A histidine, set on a loop beside a lysine, marked one edge of a mostly helical site on the target, the NIF system FeS cluster assembly NifU N-terminal domain-containing protein from Mesomycoplasma conjunctivae. All structures and binding effects here were computed rather than measured, and could be mistaken.

The target sequence: MQSANNLVNDETVCKTGQFYYNNYCDDAIALEIEIKNGKIVQVKTCAHGCTILKSAANLIANQILDKNLQDVKKLLSDYQKMLENQEINLDLQDLNALVNTKNHKNRLVCATLFSVAIREKIKEFEDG

The starting 73-residue minibinder: SNMKDAKLAQIKKMGDYILLLSILEEVEKNGESSLEPGYTISDAIQEVKNVLEKFPDDKDLQELLKELKEAKN

This is the structural model for those sequences.
Amino acid sequence: MQSANNLVNDETVCKTGQFYYNNYCDDAIALEIEIKNGKIVQVKTCAHGCTILKSAANLIANQILDKNLQDVKKLLSDYQKMLENQEINLDLQDLNALVNTKNHKNRLVCATLFSVAIREKIKEFEDG
Amino acid sequence: SNMKDAKLAQIKKMGDYILLLSILEEVEKNGESSLEPGYTISDAIQEVKNVLEKFPDDKDLQELLKELKEAKN
């Protein structure tokens, strides 16, 4: 049942990755993505922190696999809107589990940290 | 795209579990006072009970309820 318990940290990413943090808790996440022909073909993560961070990372990583970068950007934008508005978006499928994160103090930042990291990795790829 | 009602219900159950487990994690680490103003362990307990009314045989939720009650005491 629980997606957070299925997140498997990658040893190399944990040792050498660039970690993203938020200002409100001990959450830390690093990731590496592999892009081929404009599509994400692999996502490796190292997450330390709360269940919300780990669940968001697992669900997002699963949904962006095999998507082109424009579709990934749209998914992340829709995800952010779903969190802010607390409105189900059926295209987000299992990510809708996190729709009420805003109800609890500082939990929104836990749910968004991985999406920030993904956007930065996409930007690095596109700028390079 | 449309989700079937049963799938949406399972997604909402998963979401409630994730959020309420994160509350237990916060209480165990930093105590009840670290929760938002006006929100208590008793509120989290009632929220788990409400989800269990819909999913009475869910073992993860049953365990979470037990742990929240222990954290309150």

The binder laid its first helix across the site, while a loop reached the target's His104 and Lys105. Each round made a few changes to the best binder so far, called the parent sequence.

Round 1 made Q10E, M14L and L19I, all in the first helix. Gln10 had no steady partner, Met14 touched the target's Ala97, and Leu19 lay against the target's Ile52, Asn100, Thr101 and His104. What these changes did, basically, was leave predicted binding as it was, and none was kept. Leu14 moved to the target's Met1 and Ile19 let go of Ile52, so similar side chains seemed merely to reshuffle the packing.

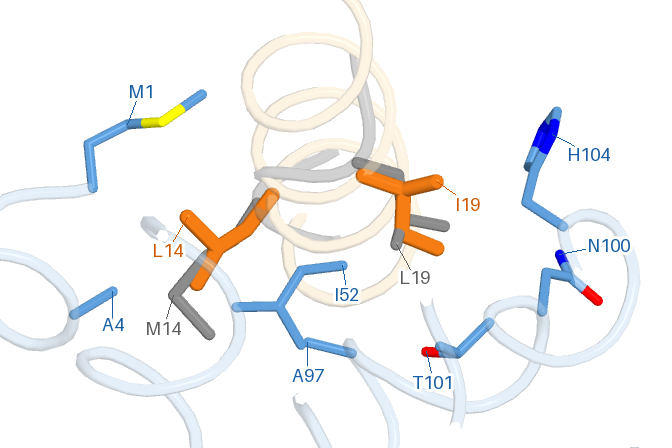
L19I and M14L are shown with old side chains in gray, new ones in orange and target residues, including Met1, Ala97 and His104, in blue. These views use one predicted model apiece and draw its polar contacts as dashes; only those that persist from model to model count as bonds in the text.

Round 2 repeated Q10E and M14L, now with L21M, where Leu21 had rested on the target's Thr51. The thing to know about this trio is that it strengthened the predicted interaction, and it became the parent sequence. Leu14 reached both Met1 and Ala97 on the target, Met21 kept Thr51, and the binder's Glu25 gained the target's Cys50. Flexible methionine may have let the helix settle, though the comparison with round 1 also involved position 19.

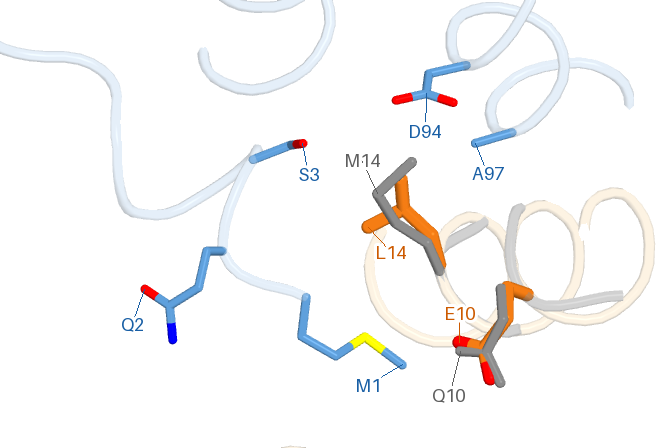
M14L and Q10E are shown near the target's Met1, Asp94 and Ala97.

Round 3 tried K13A, L14F and, in the third helix, D60S. All three old residues touched the target's Met1, and Leu14 also met Ala97. With these present, the binder's modelled hold stayed about the same, as did the parent sequence. Phe14 added the target's Gln2, Ala13 kept Met1, and Ser60 lost it. Position 14 apparently had room for a ring.

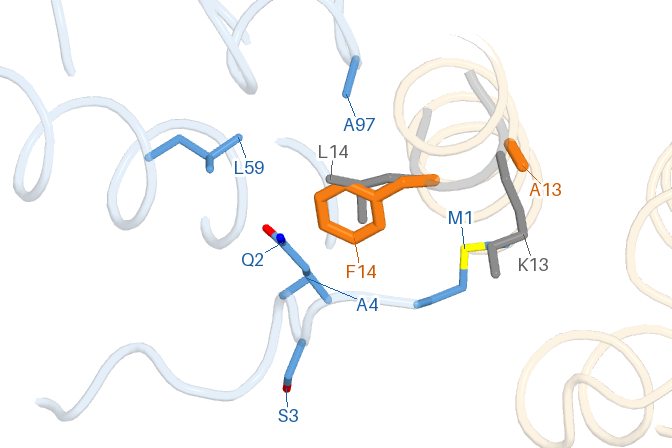
L14F and K13A are shown near the target's Met1, Gln2 and Ala97.

Round 4 introduced I11E and L14D. Ile11 had nestled against the target's Asp94, Asn96 and Ala97, with Leu14 sharing Ala97. What the pair did was sharply reduce predicted binding. Glu11 kept only Asp94, Asp14 had no steady partner, and the binder's Met21 and Glu25 lost their packing on the target's Thr51. Carboxylates are costly to bury, especially beside another acid, which probably unseated the helix.

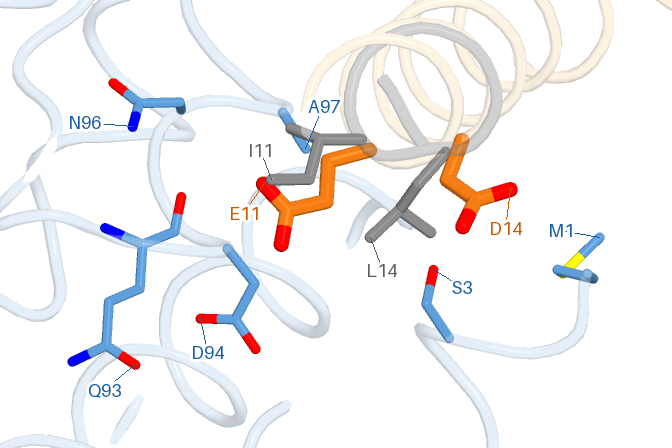
I11E and L14D are shown near the target's Asp94, Asn96 and Ala97.

Round 5 paired L8E with D60I. Leu8, in the first helix, only grazed the target's Leu90, while Asp60 touched the target's Met1. The thing to know here is that the computed interaction strengthened, and both changes were carried forward. Glu8 had no steady partner, Ile60 still met Met1, and the binder's Leu19 lost the target's Ile52 and His104. These contacts did not explain the gain.

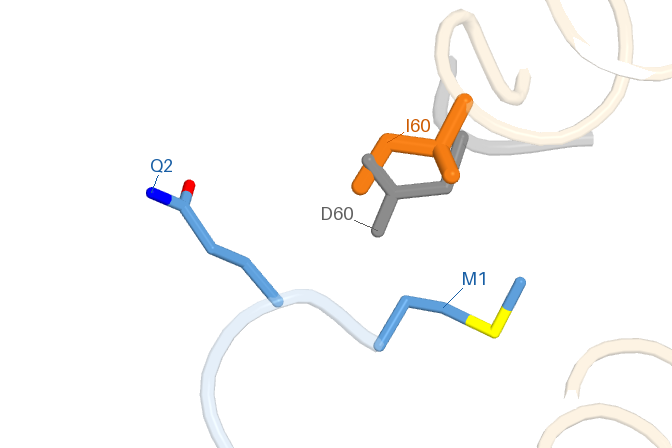
D60I is shown beside the target's Met1 and Gln2.

Round 6 combined L14V, E25M and E36D. Leu14 lay on the target's Met1, Ala4 and Ala97. Glu25 hydrogen-bonded to the target's Thr51, and Glu36, in the loop, to His104 and the Lys105 backbone. With these changes, the predicted hold loosened drastically, and no reliable bound arrangement emerged. Methionine cannot replace a carboxylate's hydrogen bonds, and valine and aspartate have shorter reach, so any of them could have contributed.

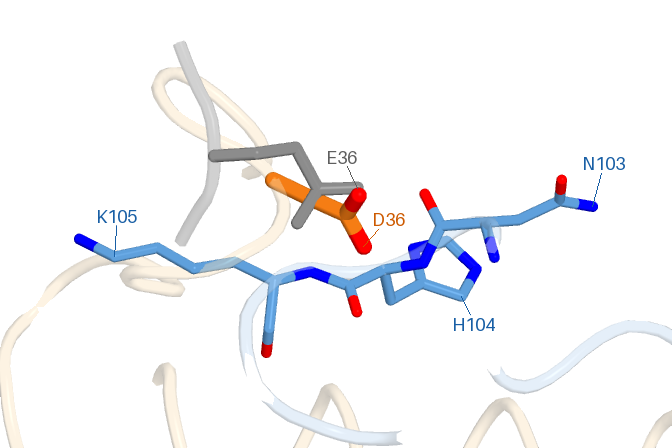
E36D is shown near the target's His104 and Lys105, with the variant laid onto the earlier design's pose.

Round 7 made K13H and Y17A, at first-helix residues that both leaned on the target's Met1. What they did was greatly reduce predicted binding. Neither replacement found a steady partner, and the binder's Ile23 lost the target's His104. Since alanine at 13 had been tolerated in round 3, losing the tyrosine ring was a plausible cause, though unproven.

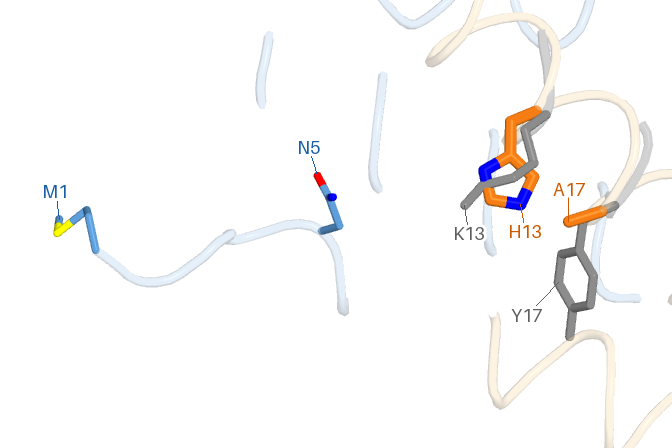
Y17A and K13H are shown near the target's Met1 and Asn5.

Round 8 brought L14E and E25K, replacing the leucine over the target's Ala97 and the glutamate bonded to its Thr51. The thing to know about this pair is that it severely weakened the modelled interaction. Neither new residue held a steady contact. Glutamate likely suited the nonpolar patch poorly, while lysine could not accept the hydrogen bonds that Thr51 offered.

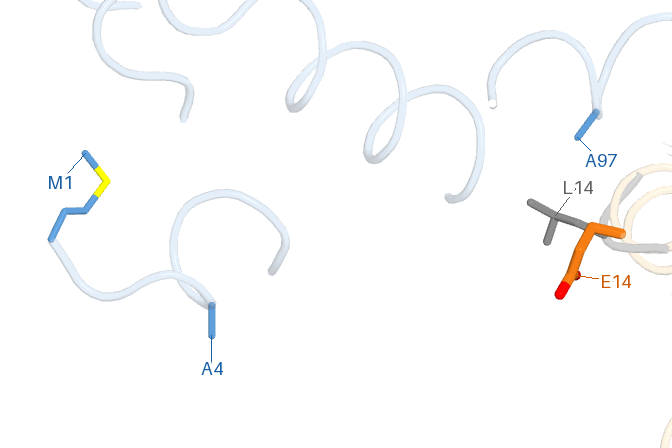
L14E is shown near the target's Met1, Ala4 and Ala97.

Round 9 tested S22W and E26T in the first helix. Ser22 sat against the target's Ile52, and Glu26 formed a salt bridge with the target's Arg107. With both present, the expected hold loosened greatly. Trp22 reached the target's Cys50, Ile52 and Arg107, but the salt bridge vanished, as did the binder's Glu36 hydrogen bond to His104. The bulky ring may have pushed its neighbors out of place.

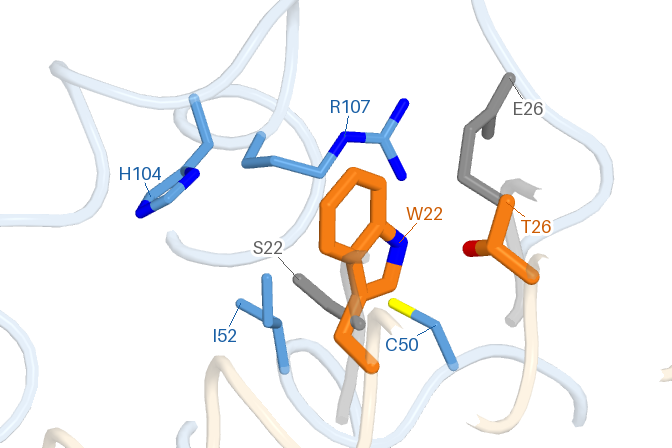
S22W and E26T are shown near the target's Cys50, Ile52 and Arg107.

Round 10 altered the loop with L35V and E36W. Leu35 only brushed the target's Lys105, whereas Glu36 bonded to that residue's backbone and to His104. What these did was cut predicted binding steeply. Val35 met His104, but Trp36 had no steady partner and the binder's Tyr39 lost the histidine. Nonpolar packing apparently could not replace the loop's hydrogen bonds.

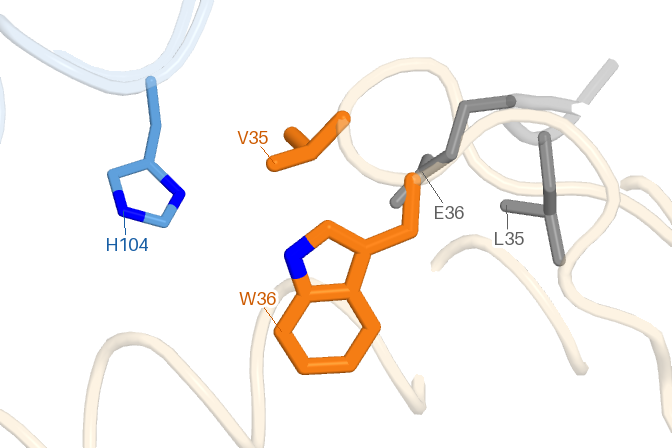
E36W and L35V are shown at the target's His104, with the old binder laid onto the new pose.

Round 11 made K13V, L19S and L35Q. Lys13 touched the target's Met1, Leu19 covered its Asn100 and Thr101, and Leu35 skimmed its Lys105. The thing to know is that the computed interaction became far weaker. Ser19 hydrogen-bonded to the target's His104 and Gln35 rested on it, but Val13 hardly reached Met1 and the binder's Glu36 lost Lys105. Serine was probably too small to fill the leucine's space.

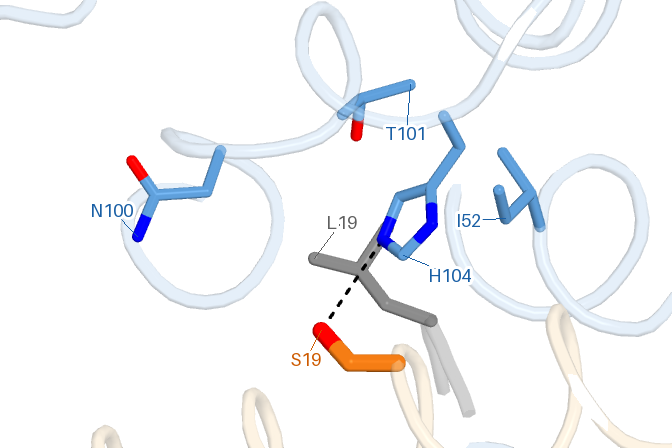
L19S is shown near the target's Asn100, Thr101 and His104.

Round 12 tried I18P, E26R and D58L. Ile18 sat among the target's Thr51, Ile52, Ser55 and Leu98, Glu26 paired with its Arg107, and Asp58, in a loop, grazed its Met1. With these in place, the predicted hold loosened drastically, leaving no trustworthy bound structure. Proline disrupts helices and arginine would repel Arg107, so either might have sufficed.

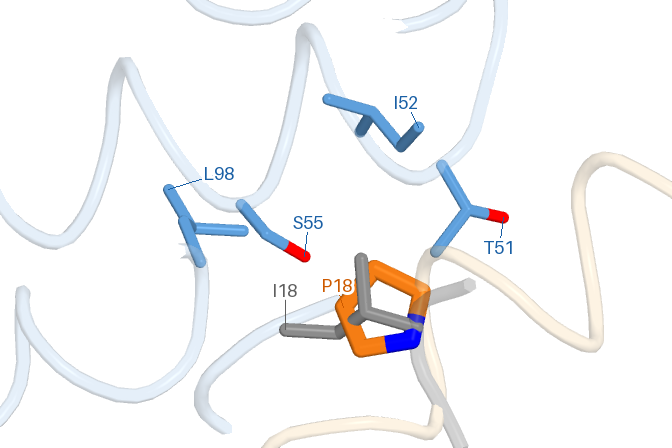
I18P is shown near the target's Thr51, Ile52, Ser55 and Leu98, with the variant laid onto the earlier design's pose.

Round 13 combined A9S, L19I and I60D. Ala9, in the first helix, had no steady partner, Leu19 covered the target's Asn100 and Thr101, and Ile60 touched its Met1. What the set did was boost predicted binding, making it the parent sequence. Ile19 added the target's His104, Ser9 stayed free, and the binder's positions 13, 17 and 60 all released Met1. Isoleucine's branched shape may have helped, but it brought no evident gain in round 1, so any benefit probably depended on context.

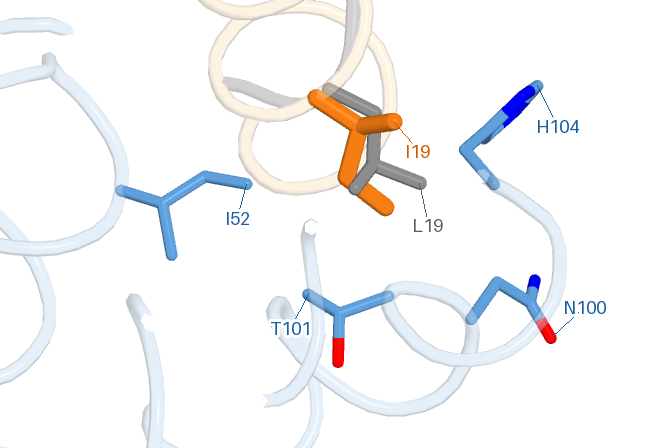
L19I is shown near the target's Asn100, Thr101 and His104.

Round 14 made Y17N, L35I and D60S. Tyr17 now only brushed the target's Asn5, Leu35 skimmed its Lys105, and Asp60 had no steady partner. The thing to know about these is that they greatly weakened the predicted interaction. Ile35 met the target's His104, Asn17 grazed Met1, and Ser60 stayed free. The contacts offered little explanation, though Tyr17 or Leu35 may have supported the binder's own fold.

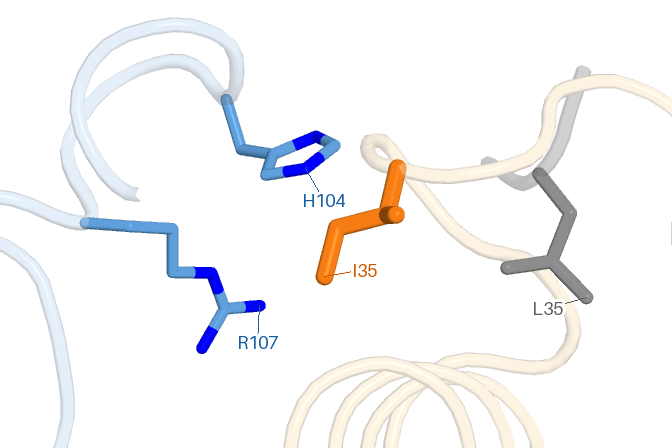
L35I is shown near the target's His104 and Arg107, with the old binder laid onto the new pose.

Round 15 introduced I19T, E26D and D58Y. Ile19 spanned the target's Asn100, Thr101 and His104, Glu26 paired with its Arg107, and Asp58 had no steady contact. With these present, the modelled hold loosened sharply. The binder's new Asp26 kept the salt bridge and Tyr58 stayed free, but Thr19 retained only His104 and the loop's Glu36 lost its bond to that histidine. A smaller, more polar side chain at 19 likely packed less well.

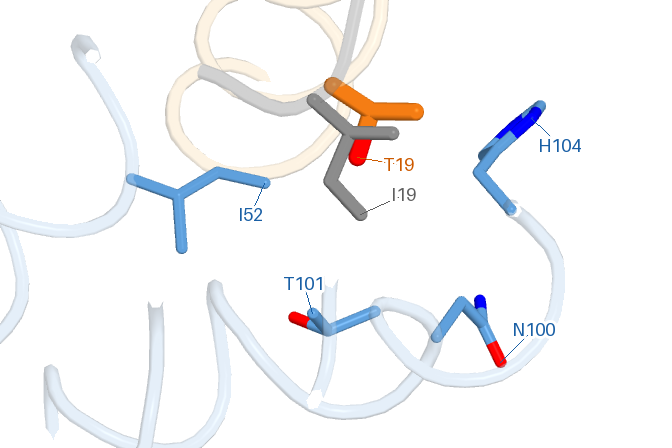
I19T is shown near the target's Asn100, Thr101 and His104.

Round 16 paired I19M, at the same three target residues, with D60F, where the aspartate had no steady partner. What they did was reduce predicted binding a great deal. Met19 traded the target's Asn100 for Ile52, Phe60 reached its Met1, and the binder's Glu36 again lost its bond to His104. Shape may have mattered as much as greasiness at 19, although the phenylalanine could equally have been responsible.

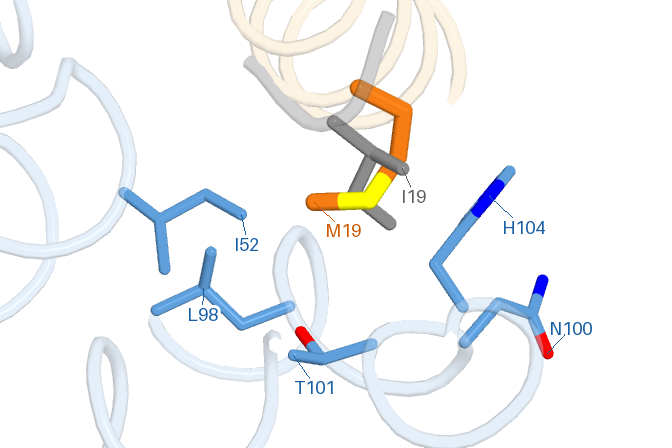
I19M is shown near the target's Ile52, Asn100, Thr101 and His104.

Round 17 tested E36R and D58A. Glu36 gripped the target's His104 and Lys105, while Asp58 made no steady contact. The thing to know about the pair is that it made the computed interaction much weaker. Ala58 stayed free, and Arg36 bonded to His104 and the target's Asn103 backbone but lost Lys105. A positive charge probably sat poorly beside this basic loop.

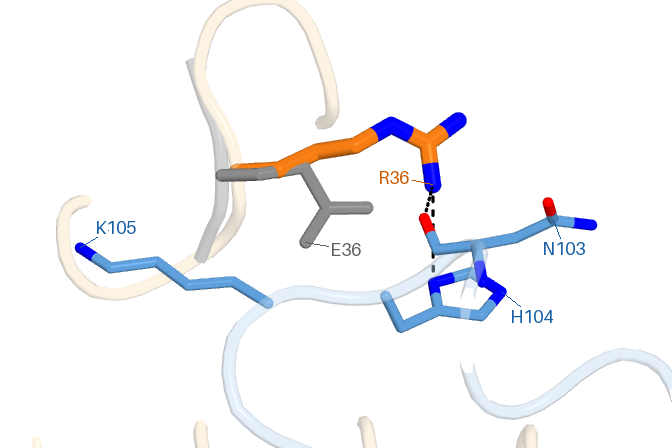
E36R is shown near the target's Asn103, His104 and Lys105.

Round 18 made I19L and E36Q, replacing two residues that both touched the target's His104. With them present, the predicted hold loosened, though less drastically than in the preceding round. Leu19 kept the target's Asn100 and Thr101 and regained Ile52, and Gln36 kept the Lys105 backbone bond, but neither held the histidine. Glutamine preserves glutamate's length without its charge, which may explain the milder loss.

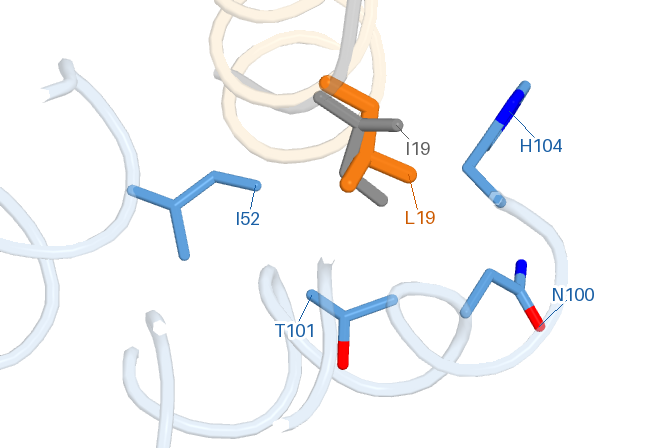
I19L is shown near the target's Ile52, Asn100, Thr101 and His104.

The best design was the one from round 13, carrying L8E, A9S, Q10E, M14L, L19I and L21M, with Asp60 restored. It was predicted to bind far better than the start, through a confidently modelled interface.

Its sequence: SNMKDAKESEIKKLGDYIILMSILEEVEKNGESSLEPGYTISDAIQEVKNVLEKFPDDKDLQELLKELKEAKN

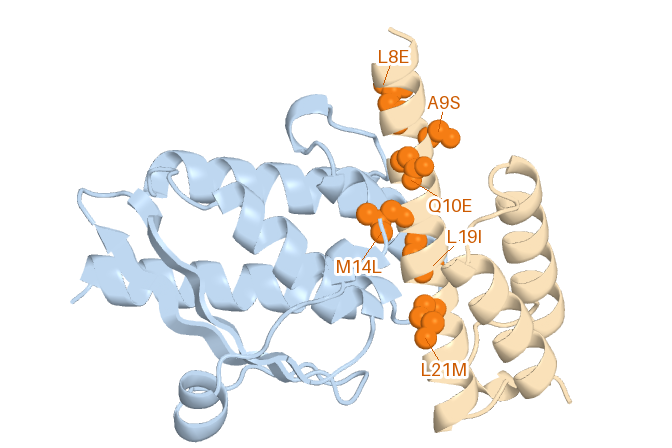
The final complex is shown with the target in pale blue, the binder in pale orange and side chains that differ from the start as orange spheres.

The predictions favored a nonpolar face on the binder's first helix: Ile11 and Leu14 over the target's Ala97, Ile18 among its Thr51, Ile52, Ser55 and Leu98, Met21 on Thr51, and Ile19 across Asn100, Thr101 and His104, with a small Ser22 against Ile52. Around that face they favored polar anchors, with the binder's Glu25 bonded to the target's Thr51, Glu26 paired with Arg107, Lys29 with the target's Asp26, and Glu36 holding His104 and the Lys105 backbone. The binder's Ile23 and Tyr39 also flanked that histidine.

Because changes always came in groups, the cautions were inferences. The predictions disfavored acids at binder positions 11 and 14, proline at 18, small polar residues at 19, bulk at 22, positive charge at 25, 26 or 36, and replacing Tyr17 or Leu35. Extra contact with the target's Met1 was no dependable guide to predicted binding.